# Antibody replacements against a KEOPS complex subunit

Target, a KEOPS complex subunit from the TACK group (residues unprefixed): MRIEAEITLTCDNEKEAEAISMAVSPDNLVTPKELIIETRIMDSNVITLIEYQGEKIATFISTMDDLLDCISTAERAISVINKSMHF

Starting Fv and first baseline (chains H: and L:, each numbered sequentially): VH: QVQLQQSGSEMARPGASVKLPCKASGDTVTNFRLHWVKQRHGHGPEWIGNIITESGSTNYAEKFKNKVTLTVDRSSRTVYMHLSRLTSEDSAVYYCTRHDLFEGKSYWGQGTSLTVSS VL: DILMTQTPLSLPVSLGDQASISCRSSQNLLDPFGVIYLEWYLQRPGQSPKLLIYKVSNRASGVPDRFSGSGSGTDFTLKISRVEAEDLGIYYCFQDVNIPLTFGGGTKLEIK

Computed backbone of the complex, before any changes:
Amino acid sequence: MRIEAEITLTCDNEKEAEAISMAVSPDNLVTPKELIIETRIMDSNVITLIEYQGEKIATFISTMDDLLDCISTAERAISVINKSMHF
Amino acid sequence: QVQLQQSGSEMARPGASVKLPCKASGDTVTNFRLHWVKQRHGHGPEWIGNIITESGSTNYAEKFKNKVTLTVDRSSRTVYMHLSRLTSEDSAVYYCTRHDLFEGKSYWGQGTSLTVSS
Amino acid sequence: DILMTQTPLSLPVSLGDQASISCRSSQNLLDPFGVIYLEWYLQRPGQSPKLLIYKVSNRASGVPDRFSGSGSGTDFTLKISRVEAEDLGIYYCFQDVNIPLTFGGGTKLEIK
Repeated sequence: MRIEAEITLTCDNEKEAEAISMAVSPDNLVTPKELIIETRIMDSNVITLIEYQGEKIATFISTMDDLLDCISTAERAISVINKSMHF
Repeated sequence: QVQLQQSGSEMARPGASVKLPCKASGDTVTNFRLHWVKQRHGHGPEWIGNIITESGSTNYAEKFKNKVTLTVDRSSRTVYMHLSRLTSEDSAVYYCTRHDLFEGKSYWGQGTSLTVSS
Repeated sequence: DILMTQTPLSLPVSLGDQASISCRSSQNLLDPFGVIYLEWYLQRPGQSPKLLIYKVSNRASGVPDRFSGSGSGTDFTLKISRVEAEDLGIYYCFQDVNIPLTFGGGTKLEIK
């Protein structure tokens, strides 16, 4: 069974987009071996494409959940840093 | 530009084994799904299997499971298709191919022509 | 295995004609989210296949707008609005939803 998905995040600027892109890199994720995850930055958008070819939809769904959690965590961390830099 | 580089021609005797390379170049994408396709002269293409280059995870068509093994050398960005116990029915052109998920593109090697004869 | 049946096997045309090629699958090509993984390829003599259409109706990069794909369920169609000499060759439909991935038997587009 093949499944493809796209996650697009519009960021405030290119530096935020770069930080989020690094957070979702393969080095920071436990990726099931049946999946491909590819992330690109286009302007201030972070676009992540997921391709799955396997027999268990639950594997795909759990990976999507993990990816969204990573994005949410990265957005939180960036927001804290930006507030600290404004005096 | 993305290129999939294959050998042009290979010759082998019946009963032997052969190892067909497909080397990816031309972009920074290191993790992708690479497919292999067999096409006998005068016939339509036939899907053999695929491999994910980083994980080494494979899928095979049932008819090729005992004929073909796919491996990857990550350092050289080269996928190898191993064909064993060759017969004249293995004489064909073998293509490697990948899709680009972002651009609606398909990249194909130029094919390796394998001839199995006495 | 999903059987892909193409008609006609041979389609003779004059340059400038419309052409229509049919592909029927033995089962639907849907994923769980309703996306259909049906592709069309052109293979010219001595060349690798070239992707024309993916996901039923999306033209691949660089493919002229005279090519269009349509269909639903198990019935799919490739149309060429005005055939040019470069369009001659063998057309294949292809399903990329279930292993083993399978091609149709081909339709040869050739000059009358």

All structures, and all verdicts on whether a replacement helps, harms or maintains binding, are computed rather than measured.

## 1. H:F32L + H:I52R

What happens when arginine replaces a CDR-H2 isoleucine, alongside a leucine in CDR-H1?

The mutant ranks worse. H:I52 rests against E34 and I36, whereas arginine trades the E34 contact for K33 and hydrogen-bonds to the backbone of P32, K33 and L35. Disturbed neighbours may outweigh those gains: H:S55 releases K33, and H:N50 loses its hydrogen bond to Q53. H:32 only grazes I36 either way.

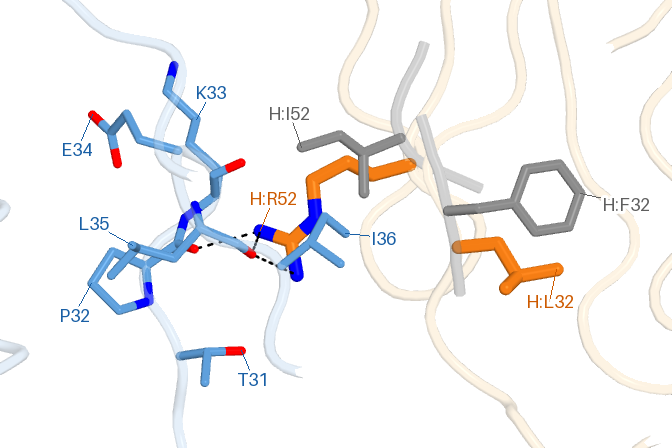
H:I52R + H:F32L near P32–I36, with old side chains gray, new ones orange and target residues blue. In every panel, a dashed line is a polar contact in that particular model; the description keeps to bonds found in a majority of the models.

## 2. H:S57A + H:F102Y + L:I99E

How does the interface take a lost hydroxyl, an added hydroxyl and a new acid?

Predicted binding is about unchanged. H:Y102 keeps phenylalanine's contacts with R40, I47 and L49, exchanging E38 and T39 for E6 and M42, so either ring seems to fit. L:E99 still lies against Q53, while H:A57 and H:S55 loosen their hold on K33.

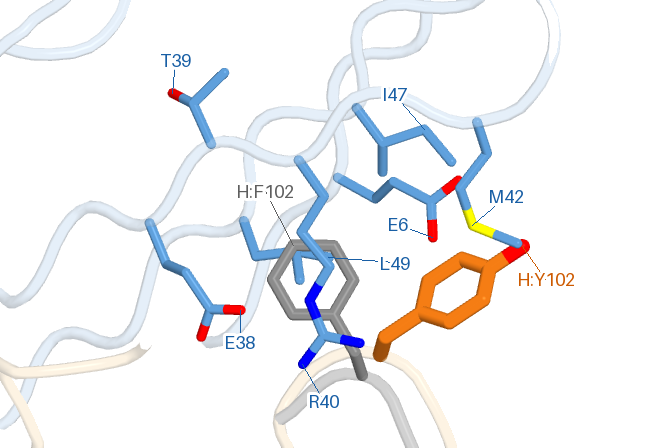
H:F102Y among E6, E38, R40, M42, I47 and L49.

## 3. H:F32Q + H:S57G + H:D100N

What follows from neutralizing a CDR-H3 aspartate while altering both other heavy loops?

This combination is predicted to impair binding. Asparagine cannot keep H:D100's salt bridge to R40, and H:E103's bridge disappears too. Lost charge pairing is a plausible cause, but H:G57 also gives up serine's packing against K33. H:Q32 remains peripheral.

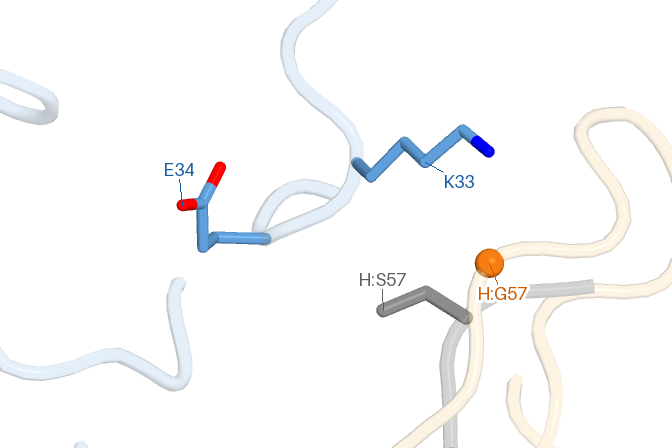
H:S57G beside K33 and E34.

## 4. H:F32Y + H:E54L + H:G56D

Does it matter if an acid moves within CDR-H2 and H:F32 gains a hydroxyl?

The mutant ranks about level with the baseline. Neither H:54 nor H:56 steadily engages the target before or after, and tyrosine merely brushes I36, as phenylalanine does. That probably explains the indifference.

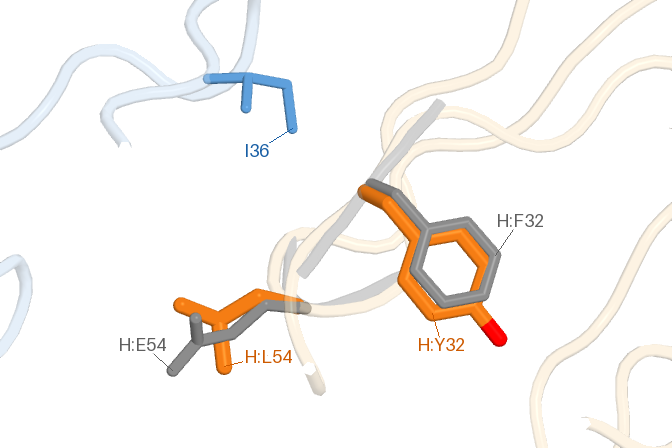
H:F32Y + H:E54L with target residue I36.

## 5. L:F33M + L:Y37F

How does CDR-L1 fare without one aromatic ring and another's hydroxyl?

Little change in binding is expected. Methionine gives up L:F33's hydrophobic packing against I3, I57 and F60. L:F37 stays against R2 and E4 but lacks tyrosine's hydrogen bond to the E4 backbone. The contacts do not explain why these losses cost so little.

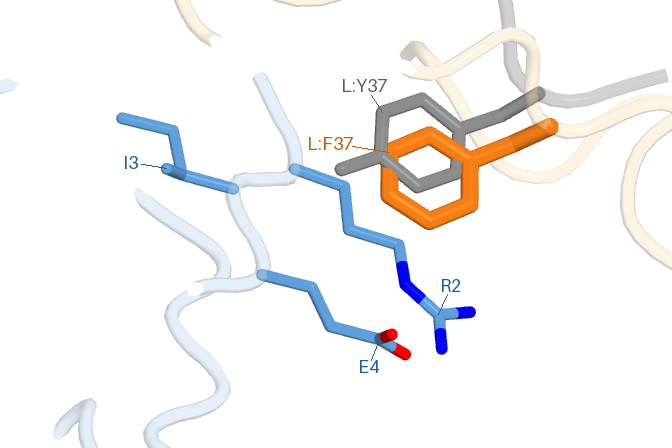
L:Y37F beside R2, I3 and E4.

## 6. H:R33K + L:D31E + L:I99V

What do three chemically conservative replacements add up to?

The result is expected to be a weaker binder. Lysine preserves H:R33's salt bridge to E51 but hydrogen-bonds to Q53 instead of the E34 backbone. The shorter L:V99 leaves Q53, and the H:N50–Q53 and H:E103–R40 links break. L:E31 newly reaches M1 and the R2 backbone, apparently without compensating.

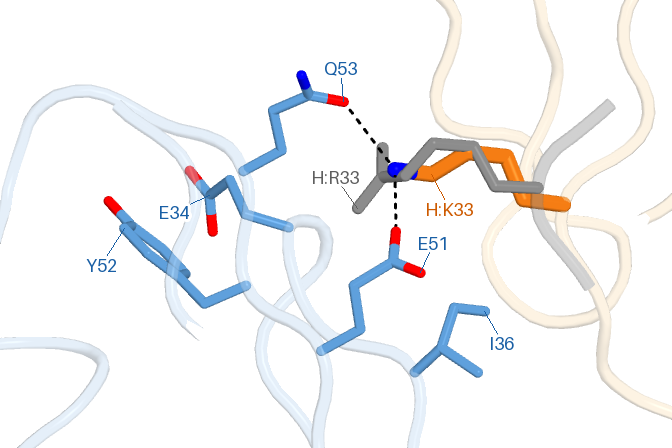
H:R33K near E34, E51 and Q53.

## 7. H:I52H + H:L101T

What if two aliphatic side chains become polar?

The pair ranks worse. Histidine retains I36 but loses E34, and H:S55 detaches from K33. Threonine hydrogen-bonds to E4 in place of leucine's packing against L49 and E51. Nonpolar coverage may matter more here than an added polar bond, though neither replacement is tested alone.

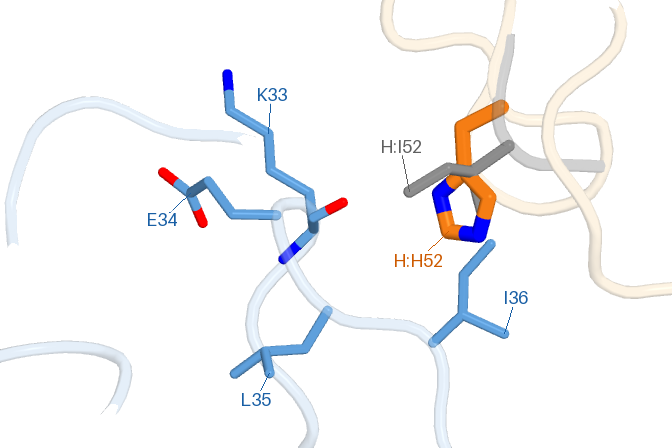
H:I52H alongside K33–I36.

## 8. H:N31P + H:R33K + H:D100S

How does lysine at H:33 perform with proline and serine as partners?

Together they are predicted to impair binding. Lysine again keeps E51 and loses the E34 backbone, while serine forfeits the salt bridge to R40. H:P31 gains contact with P26, which seems insufficient to offset the missing polar interactions.

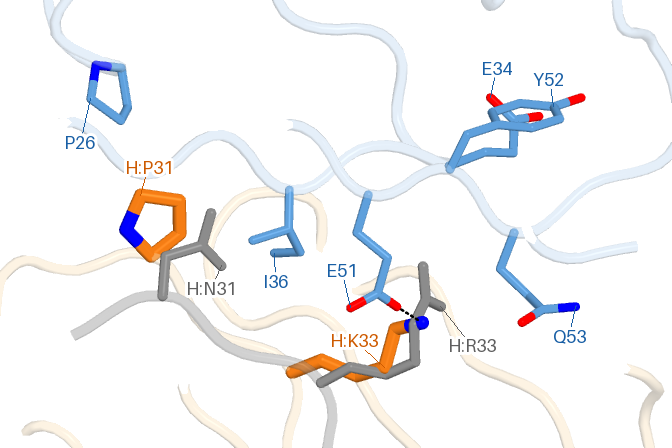
H:R33K + H:N31P with P26, E34, I36 and E51.

## 9. H:R33A + L:D31Q

What comes of trimming H:R33 to alanine and giving L:31 an amide?

The ranking hardly moves. Alanine abandons both the E51 salt bridge and the E34 backbone bond. Glutamine, where aspartate only skims the target, meets M1 and hydrogen-bonds to the R2 backbone. The light chain's gain may balance the heavy chain's loss.

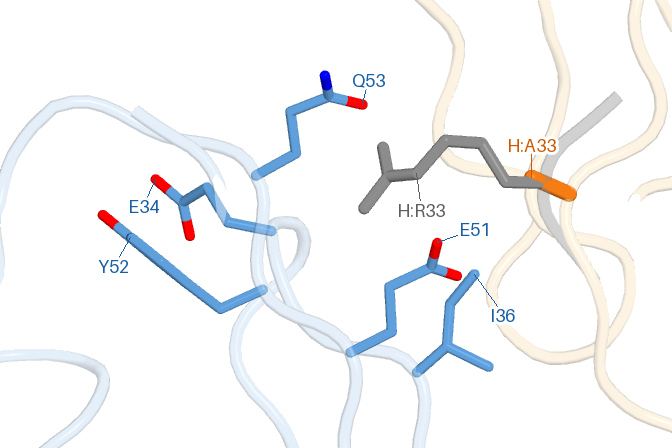
H:R33A near E34, I36 and E51.

## 10. H:S55N + H:S57A + H:L101A

What is the effect of an asparagine and two alanines at contact positions?

A weaker binder is expected. H:N55 preserves the bond to K33's backbone, but packing against K33 fades at both H:55 and H:57. H:A101 is apparently too short to reach L49 and E51. As in mutant 7, losing leucine accompanies a poorer result, again with CDR-H2 also changed.

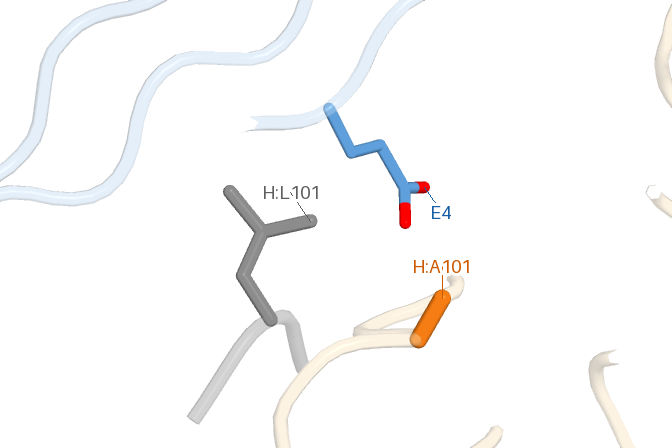
H:L101A near E4, with the old binder superposed on the new pose.

## 11. L:D31N + L:V35T

What happens when two CDR-L1 residues keep their shape but change their chemistry?

The mutant is predicted to improve binding and becomes the baseline. Asparagine hydrogen-bonds to the R2 backbone, plausibly because its amide supplies a donor that aspartate lacks. L:T35 lightly meets F87, whereas valine has no stable contact, and L:F33 now packs against F87 too. These gains seem to outweigh H:R33 approaching the similarly charged R2, but neither replacement can take sole credit.

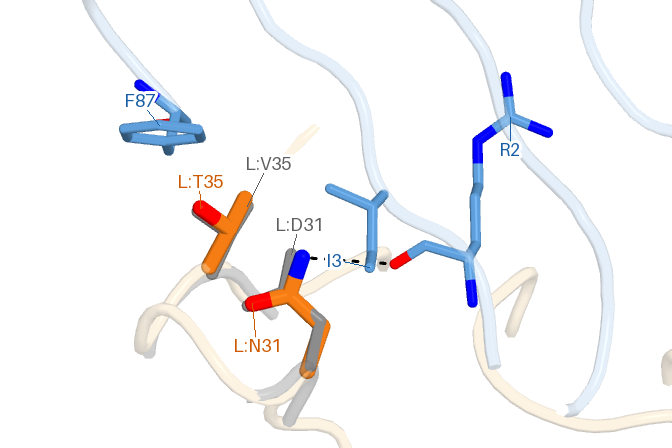
L:D31N + L:V35T with R2, I3 and F87.

## 12. H:F32E + H:R33W + L:Y37H

How does this baseline respond to rearranging its aromatic and charged residues?

The mutant ranks far worse. Tryptophan lies against I36 and Q53, sacrificing arginine's bonds to E51 and E34. Histidine loses tyrosine's bond to the E4 backbone, and H:E32 stays marginal. Mutants 5 and 9 tolerate similar losses separately, so their combination, tryptophan's bulk or the added acid may be responsible.

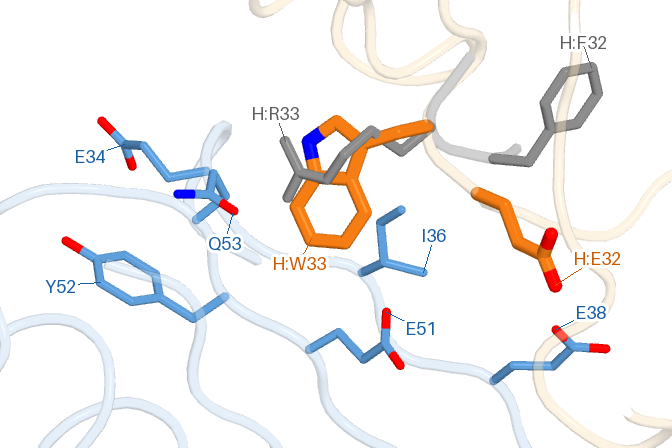
H:R33W + H:F32E near E34, I36, E51 and Q53.

## 13. L:F33R + L:Y37G

What if arginine and glycine replace the CDR-L1 aromatics?

They are predicted to impair binding severely. Arginine leaves the hydrophobic patch of I3, I57, F60 and F87 for salt bridges with E4 and E6. Glycine removes tyrosine's contacts with R2 and E4, and the L:N31–R2 and H:D100–R40 links vanish. Comparison with mutant 5 suggests that this loop needs nonpolar bulk, which new salt bridges do not replace.

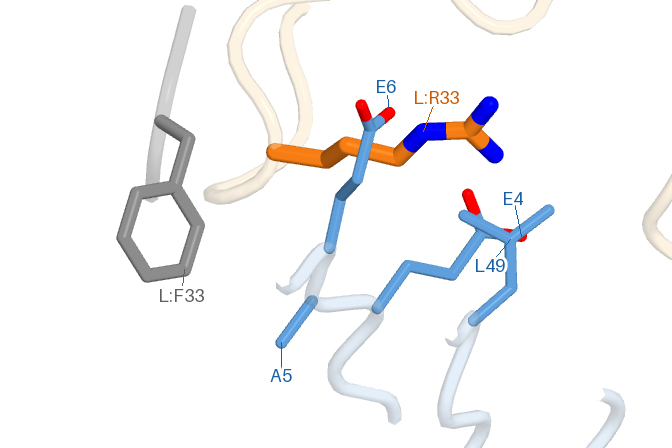
L:F33R near E4, E6 and L49, with the old binder superposed on the new pose.

## 14. H:D100S + H:F102W + L:N31R

How do a larger ring and a more positive charge affect the design?

A much weaker binder is expected. Tryptophan keeps phenylalanine's packing and adds a hydrogen bond to E38, so the damage may lie elsewhere. H:S100 loses R40, while L:R31 loses the R2 backbone bond. Nearby, L:P32 leaves M1 and L:F33 leaves F60, suggesting that the long cation unsettles CDR-L1.

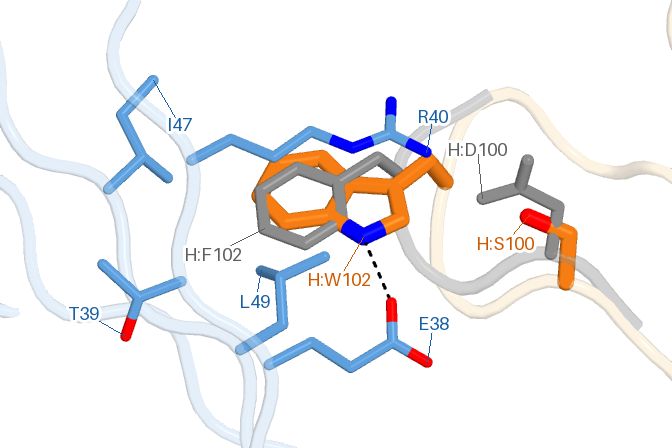
H:F102W + H:D100S among E38, R40, I47 and L49.

## 15. H:F32Y + H:G104K + L:I99V

What results when a CDR-H3 lysine joins two previously seen replacements?

This mutant ranks better and is carried forward. H:K104 brushes E6, where glycine makes no lasting contact, and H:L101 gains packing against E4. H:Y32 still grazes I36, and L:V99 here stays against Q53, although H:N50's bond to Q53 is lost. Attraction between lysine and the acidic strand could help, but the contacts do not settle the cause.

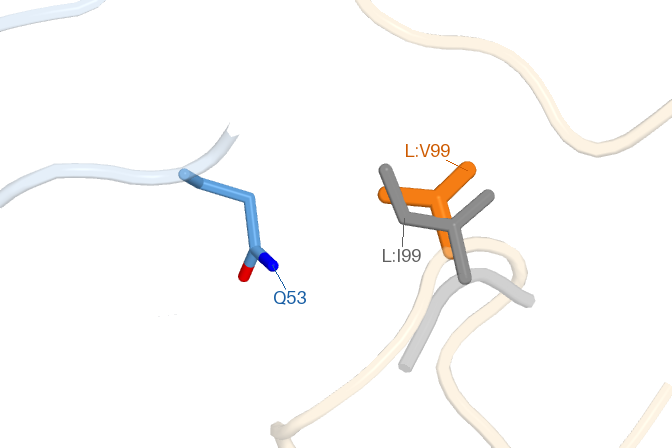
L:I99V beside Q53.

## What the target wants

The best design carries H:F32Y + H:G104K + L:D31N + L:V35T + L:I99V and ranks far better than the start.

Its sequence: VH: QVQLQQSGSEMARPGASVKLPCKASGDTVTNYRLHWVKQRHGHGPEWIGNIITESGSTNYAEKFKNKVTLTVDRSSRTVYMHLSRLTSEDSAVYYCTRHDLFEKKSYWGQGTSLTVSS VL: DILMTQTPLSLPVSLGDQASISCRSSQNLLNPFGTIYLEWYLQRPGQSPKLLIYKVSNRASGVPDRFSGSGSGTDFTLKISRVEAEDLGIYYCFQDVNVPLTFGGGTKLEIK

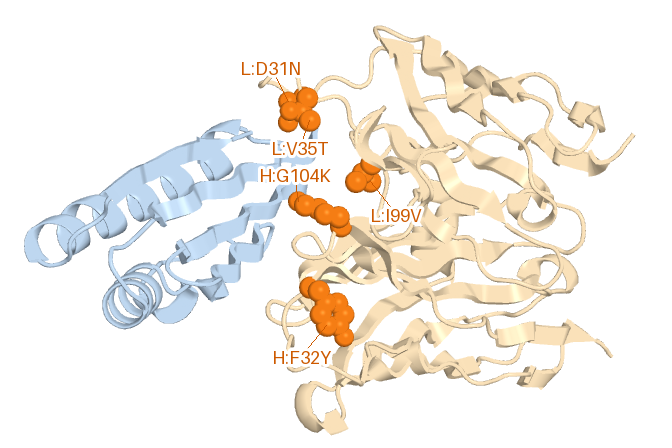
The final complex, with the target pale blue, the binder pale orange and replaced side chains as orange spheres.

The predictions favor a light chain that hydrogen-bonds to the target's backbone: a small amide at L:31 and the main chain of L:V97 for R2, and a hydroxyl at L:35 for F87. L:D96 and L:K55 supply opposite charges for R2 and E4. Bulky, uncharged residues suit L:33 and L:37, with L:P32 and L:F33 covering the hydrophobic patch around I3, I57 and F60.

On the heavy chain, they favor aliphatic residues at H:52 and H:101, an aromatic at H:102 over I47 and L49, and CDR-H2 serines against K33. Arginine suits H:33, reaching E51 and E34, though alanine is tolerated alongside L:D31Q. Acids at H:100 and H:103 appear worth keeping, although only H:E103 bridges to R40 in the final model.

Judging from combined replacements, the predictions argue against neutralizing H:D100, shrinking H:L101, making H:I52 polar, putting lysine or tryptophan at H:33, and introducing arginine at L:31 or L:33 or glycine at L:37.